Interviewer: The target is the CRISPR system Cms protein Csm2, from an unclassified Thermosipho.

Target sequence: MHDKKTKDTSSLVKGILERISSLDSLAYYKMEDLISDAEKFGEHLSKNFKANQIRKFHSYISKFWQKFISNKMKYENDQEKFKEDILDELSFVKVYLAYQAGRTKSDVYKDFEKIIGKAIDKVKTSKDFETFKKFYDAILAYHKYYGGKD

Starting minibinder: MRRSERIERIAEEILERLKNADNPEEVDNIFDEYINILESSGASESKKEALILLRQEILELFE

Predicted structure:
């Protein structure tokens, strides 16, 4: 008999994971769905996901965004270089997420790992990485909106 | 094995090894092994720097 307590939280997270999993790549994530999902997930995280954990991960992932934006034209014009310089190294970000998720008892951090990890899996091109950044930034903005104020 | 497949494989191996690492020394030992593998395989400086960064981020979880 499986644990029934995870089904309500799992329903929101499962729905978002199914939507992302159905995409050919992340750039196909319709913006209205992306924003709606990010708001719901950001609110979900605000209840039990601490701002300092987000800040640490944000610092880490921002290094890859900065590398991308500093070389945007190169990566838009050379898919193999984008894969070598960005996608391959994002595999290490997934290791970080999975390692911490495996060591924590926080269900919301496990949810964070699942959602962000799935989104990373759908990043194949420069446009996908731009969509990832939008999704990620929206989640952080709503996390702060629902939990970081007052 | 293609270069990109090697990096993904290295990431998977590191994660599997890390599952059993409970202290900073064990983490450092694992990363030293894979940094040496990248060096001996002629991996770019960017790849080595990314792996060193991952080590740093993982070690900060013990603080």
């Amino acid at each position: 008999m499986h644990d029934k307590k995870t089904k309500d939280t799992s329903s929101l997270v499962k729905g978002i994971l199914e939507r992302i999993s159905s995409l050919d790549s992340l750039a196909y994530y319709k913006m209205e769905d992306l924003i709606s999902d990010a708001e719901k997930f950001g609110e979900h995280l605000s209840k039990n996901f601490k701002a300092n954990q987000i800040r640490k991960f944000h610092s880490y992932i921002s290094k890859f965004w900065q590398k991308f934006i500093s070389n945007k034209m190169k990566y838009e014009n050379d898919q193999e270089k984008f894969k070598e310089d960005i996608l391959d190294e994002l595999s290490f970000v997934k290791v970080y997420l999975a390692y911490q998720a495996g060591r924590t008892k926080s269900d919301v951090y496990k949810d964070f790992e699942k959602i962000i990890g799935k989104a990373i899996d759908k990043v194949k091109t420069s446009k996908d990485f731009e969509t990832f950044k939008k999704f990620y930034d929206a989640i952080l903005a709503y996390h702060k909106y629902y939990g970081g104020k007052d | 094995m293609r270069r990109s497949e090697r990096i993904e494989r290295i990431a998977e191996e590191i994660l599997e090894r890390l599952k059993n690492a409970d202290n900073p020394e064990e983490v450092d030992n694992i990363f030293d092994e894979y940094i040496n593998i990248l060096e001996s395989s002629g991996a770019s400086e960017s790849k080595k720097e990314a792996l060193i960064l991952l080590r740093q981020e993982i070690l900060e979880l013990f603080e």

Designer: All structures and effects on binding here are computed rather than measured, reflecting how a structure prediction model scores the interface.

Interviewer: What does L18Y do, in the binder's first helix?

Designer: It is far inferior by the score. Tyr18 rests against the target's Tyr99 as Leu18 does, but the binder's Phe62 now meets Tyr99 and its Leu15 loses touch with it. The larger ring may disturb the packing around that tyrosine. The starting design remains the template.

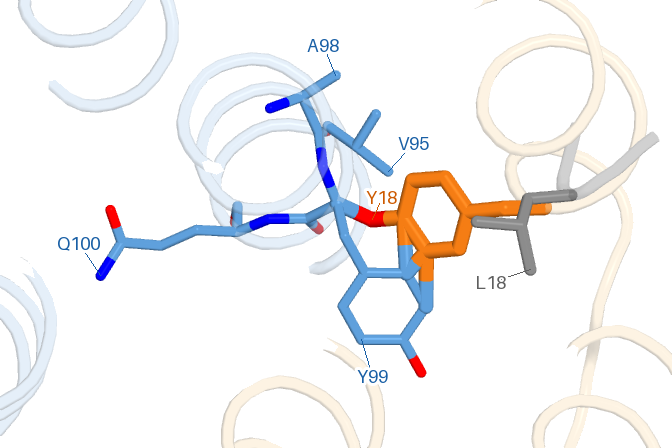
L18Y near the target's Val95, Ala98, Tyr99 and Gln100, with the old side chain gray, the new one orange and target residues blue. The close-ups each come from a single predicted structure, whose polar contacts are dashed; the text follows the consensus of the predictions, so the two can differ.

Interviewer: And L53E, in the third helix?

Designer: By the score, that variant is inferior. Leu53 lies against the target's Tyr60 and Lys63. Glutamate hydrogen-bonds to the first and forms a salt bridge with the second, but the binder's Ser46 loses its hydrogen bonds to the target's Lys67 and Glu89, and Ala50 leaves Glu89. The new polar contacts apparently don't repay those losses and the missing nonpolar surface, so leucine stays.

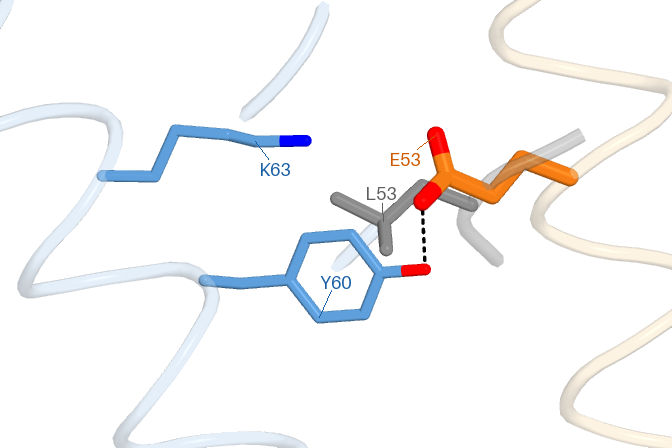
L53E with the target's Tyr60 and Lys63.

Interviewer: How does F62N fare, at the end of that helix?

Designer: It is superior by the score. Phe62 leans on the target's Arg103, whereas Asn62 hydrogen-bonds to both Arg103 and Tyr99 and also sits against the tyrosine. An amide can donate and accept hydrogen bonds, which probably suits these polar groups better than a phenyl ring does. This variant becomes the template.

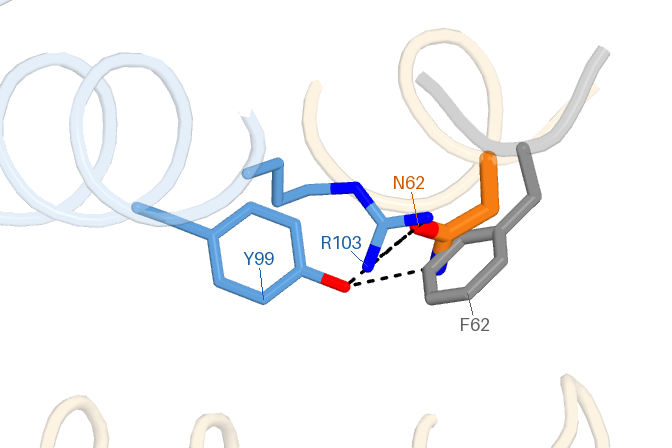
F62N with the target's Tyr99 and Arg103.

Interviewer: What about E60D, on the same helix?

Designer: It is level with the template by the score. Glu60 only grazes the target's Lys56, and so does aspartate. Shortening the side chain while keeping its charge seems to matter little at so marginal a contact, and the template keeps Glu60.

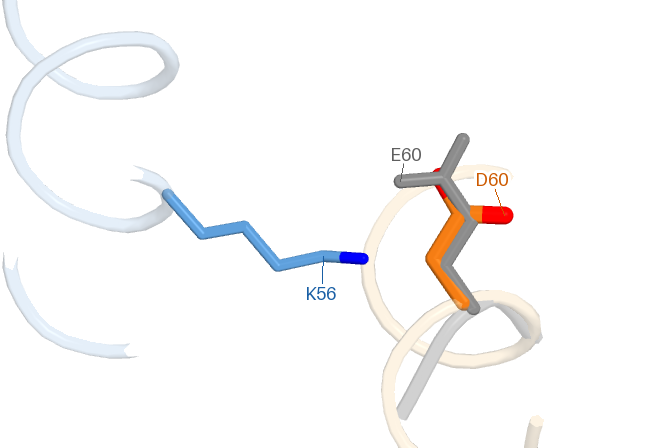
E60D beside the target's Lys56.

Interviewer: What happens with S46A+N62H, at opposite ends of the third helix?

Designer: The pair is inferior by the score and is dropped. Alanine has no hydroxyl, so Ser46's hydrogen bonds to the target's Lys67 and Glu89 disappear, leaving a faint touch on Glu89. His62 preserves the hydrogen bonds to Tyr99 and Arg103 and packs against both. That makes the loss of serine the likelier cause, though neither substitution is tested alone.

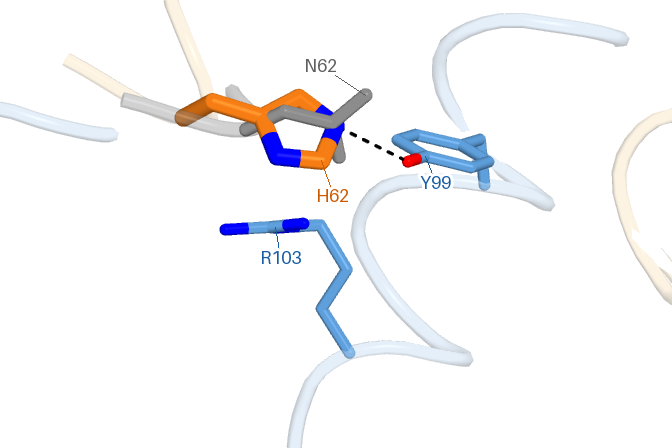
N62H with the target's Tyr99 and Arg103.

Interviewer: Does E57Q, midway along that helix, change anything?

Designer: The score is essentially unchanged. Glutamine lies against the target's Tyr60 and Tyr96 just as glutamate does. The two are nearly the same shape, which suggests that packing matters more here than the negative charge. Glu57 stays.

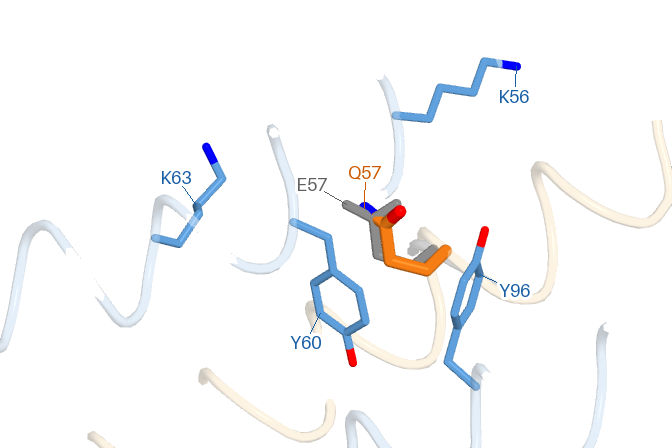
E57Q among the target's Lys56, Tyr60, Lys63 and Tyr96.

Interviewer: And A11L+K47A, in the first and third helices?

Designer: That variant is far inferior by the score. Ala11 fits against the target's Ser91 and Phe92, while leucine contacts Ser91 and Val95 instead. Lys47 has a salt bridge to the target's Asp88 and backbone-mediated hydrogen bonds with Glu84 and Glu89, but alanine makes no lasting contact. The binder's Ile7 also leaves Phe92, and its Ser4 and Ser46 lose hydrogen bonds to Lys83 and Lys67, respectively. Crowding at position 11, a gap at 47, or both could be responsible. Neither substitution is kept.

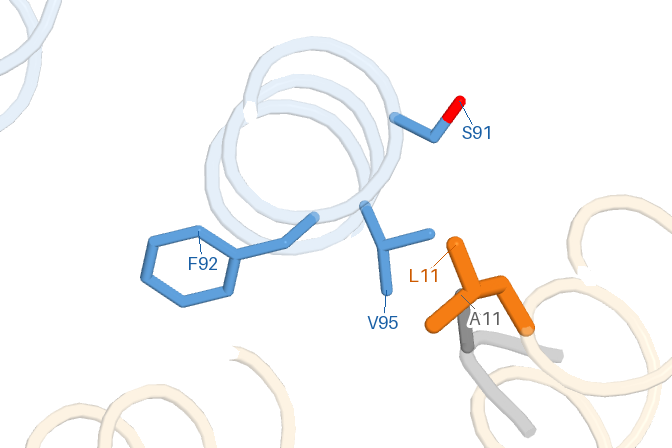
A11L with the target's Ser91, Phe92 and Val95.

Interviewer: How about L15V, a little farther along the first helix?

Designer: By the score, it ties with the template. Valine still reaches the target's Val95 and Ala98, so a shorter nonpolar side chain appears sufficient for this patch. The binder's Leu54 picks up a contact with the target's Tyr60, with no evident benefit. Leu15 remains.

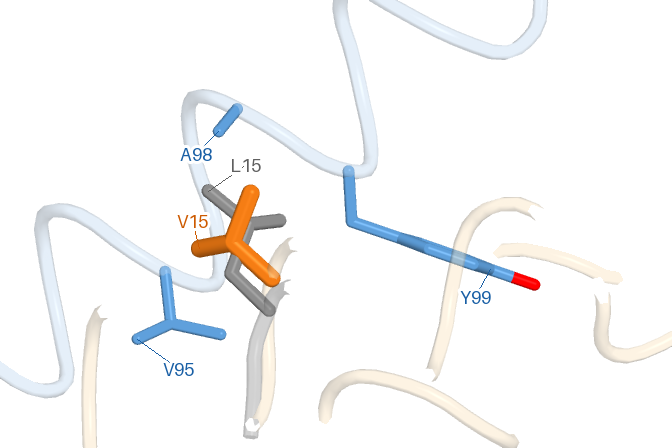
L15V near the target's Val95, Ala98 and Tyr99.

Interviewer: What comes of E8Y, also in the first helix?

Designer: It is comparable by the score. Glu8 hardly reaches the target's Ser91, whereas tyrosine packs against it and hydrogen-bonds to Asp88. The added contacts don't explain the flat result, though a hydrogen bond at an exposed edge may do little more than replace one with water. The template is unchanged.

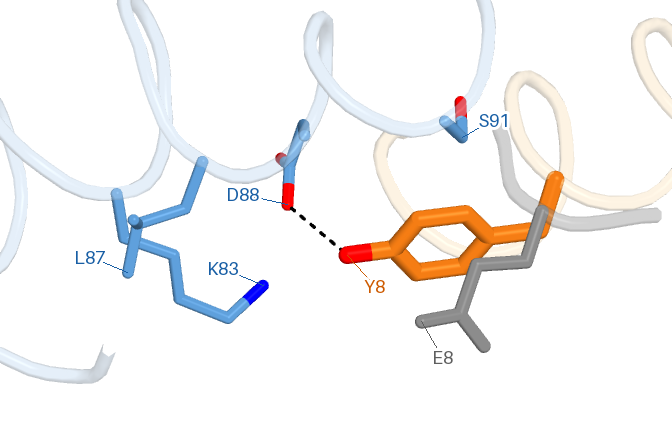
E8Y near the target's Lys83, Leu87, Asp88 and Ser91.

Interviewer: What about S46R+L61E, both in the third helix?

Designer: The score rates this far inferior. Arg46 forms a salt bridge with the target's Asp85, but gives up serine's hydrogen bonds and brings a positive charge close to Lys67. Leu61 nestles among the target's Tyr96, Tyr99 and Gln100, and glutamate abandons them for a salt bridge with Lys56. The binder's Ile58 also loses Tyr96, and Asn62 its hydrogen bond to Tyr99. Charge repulsion and lost aromatic packing are both plausible causes, and the pair is discarded without separating them.

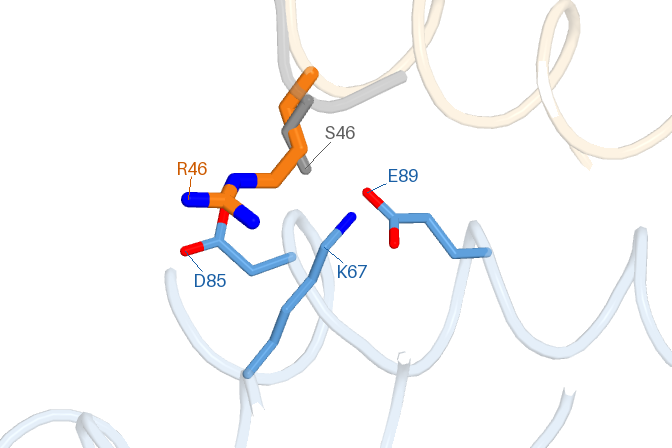
S46R with the target's Lys67, Asp85 and Glu89.

Interviewer: And S4T+L51I, in the first and third helices?

Designer: There is no real difference by the score. Ser4 hydrogen-bonds to the target's Lys83, and threonine bonds to Asp88 instead. Ile51 packs against the target's Phe92 as leucine does. Each substitution preserves the chemistry of its position, which probably explains the tie, and the template stands.

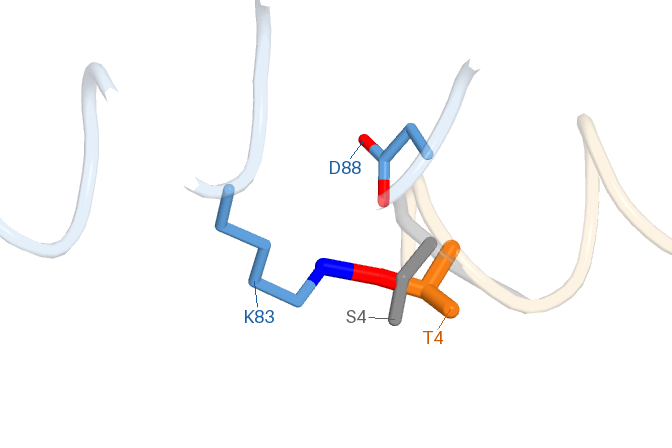
S4T with the target's Lys83 and Asp88.

Interviewer: Back at binder position 8, what does E8R do?

Designer: It matches the template by the score. Arginine only brushes the target's Ser91, like glutamate. Reversing the charge might be expected to help on this acidic stretch of the target, but no salt bridge forms. It isn't carried forward.

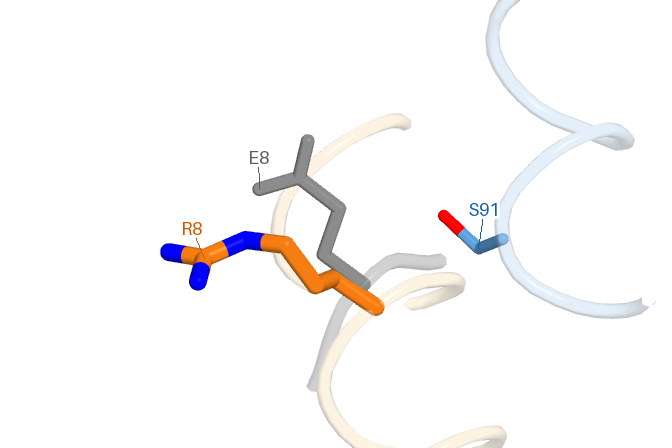
E8R beside the target's Ser91.

Interviewer: And E8A?

Designer: That is also even by the score, so Glu8 stays. Alanine has the same slight contact with the target's Ser91. With acidic, basic, aromatic and small side chains all faring alike, position 8 seems to contribute little to predicted binding.

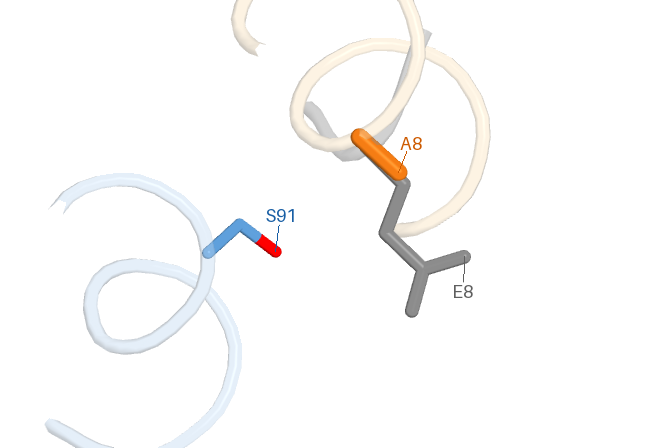
E8A beside the target's Ser91.

Interviewer: How does S4L fare, near the start of the first helix?

Designer: The score puts it on a par with the template. Leucine cannot make serine's hydrogen bond to the target's Lys83 and rests against Asp88 instead. Together with the threonine variant, this suggests the bond to Lys83 is dispensable. The template retains Ser4.

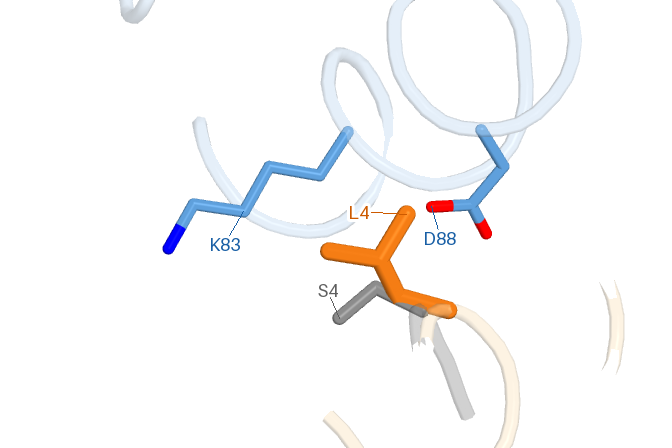
S4L with the target's Lys83 and Asp88.

Interviewer: What about its neighbour, with R3A?

Designer: It is neither superior nor inferior by the score. Arg3 forms a salt bridge with the target's Glu84, and alanine has no stable contact at all. A charge pair at the tip of a helix is probably well exposed to water, which could explain why losing it costs so little. Arg3 is left in place.

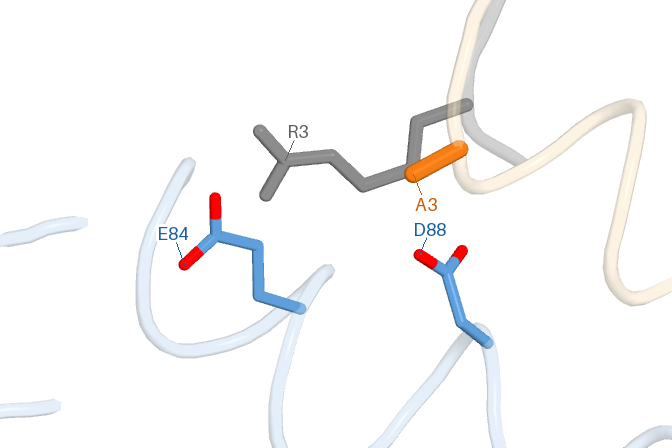
R3A near the target's Glu84 and Asp88.

Interviewer: What happens with K47I+E60D, in the third helix?

Designer: This variant is superior by the score and becomes the template. Ile47 gives up lysine's salt bridge to the target's Asp88 and its hydrogen bond to the Glu84 backbone. It keeps the packing and backbone hydrogen bond with Glu89, and newly packs against Phe92. The binder's Arg3 now pairs with Asp88, Ser4 releases Lys83, and Asp60 makes a backbone hydrogen bond with the target's Lys56.

Since E60D alone makes no difference on the same template, the gain probably comes from isoleucine adding nonpolar cover to Phe92. A joint effect remains possible, as K47I is never tested alone.

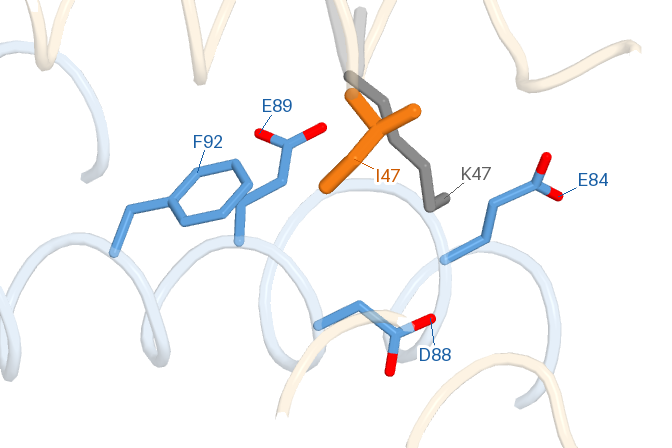
K47I with the target's Glu84, Asp88, Glu89 and Phe92.

Interviewer: And V27I, in the second helix?

Designer: By the score, it is about equal to the template. Val27 has no persistent contact with the target, and isoleucine only just reaches Tyr99. The binder's Leu53 gains the target's Phe64, while Asn62 stops packing against Tyr99. The second helix seems too peripheral for an extra methyl group to matter, and Val27 stays.

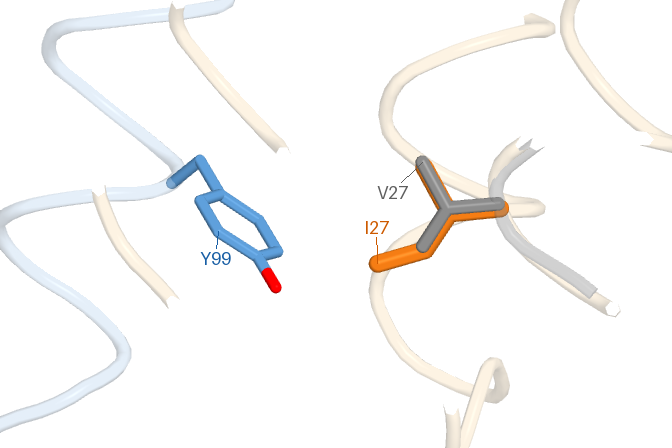
V27I near the target's Tyr99.

Interviewer: Which design is the best overall?

Designer: The one carrying K47I+E60D+F62N. It is far superior to the starting design by the score, and its interface is predicted with confidence.

Final sequence: MRRSERIERIAEEILERLKNADNPEEVDNIFDEYINILESSGASESIKEALILLRQEILDLNE

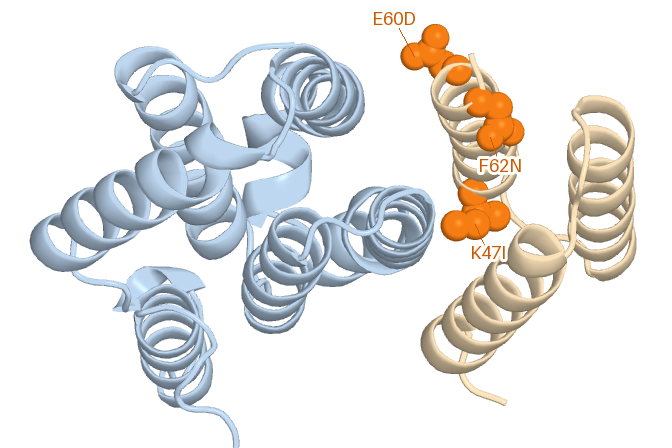
The final complex, with the target pale blue, the binder pale orange and the side chains that differ from the start as orange spheres.

Interviewer: What does this target want from a binder?

Designer: The predictions favor nonpolar side chains from the binder's first and third helices covering the target's Tyr60, Phe92, Val95, Tyr96 and Tyr99. Binder residues Ile7, Ala11, Ile47, Ala50, Leu51 and Leu54 surround Phe92, while Leu15, Leu18, Ile58 and Leu61 gather around Tyr99, and Leu53 and Glu57 lie against Tyr60. Several of these are never varied, so their roles rest on the modelled contacts alone.

At the ends of the third helix, the predictions favor small polar groups: Ser46 for the target's Lys67 and Glu89, and Asn62 for Tyr99 and Arg103. Binder positions 3, 4 and 8 look tolerant, and conservative swaps at 15, 27, 51, 57 and 60 change little.

They disfavor tyrosine at binder position 18 and glutamate at 53. With less certainty, because the evidence comes from paired substitutions, they also argue against bulk at 11, replacing Ser46, alanine at 47 and a charge at 61. On this surface, a new salt bridge is not predicted to make up for lost packing against the aromatic residues.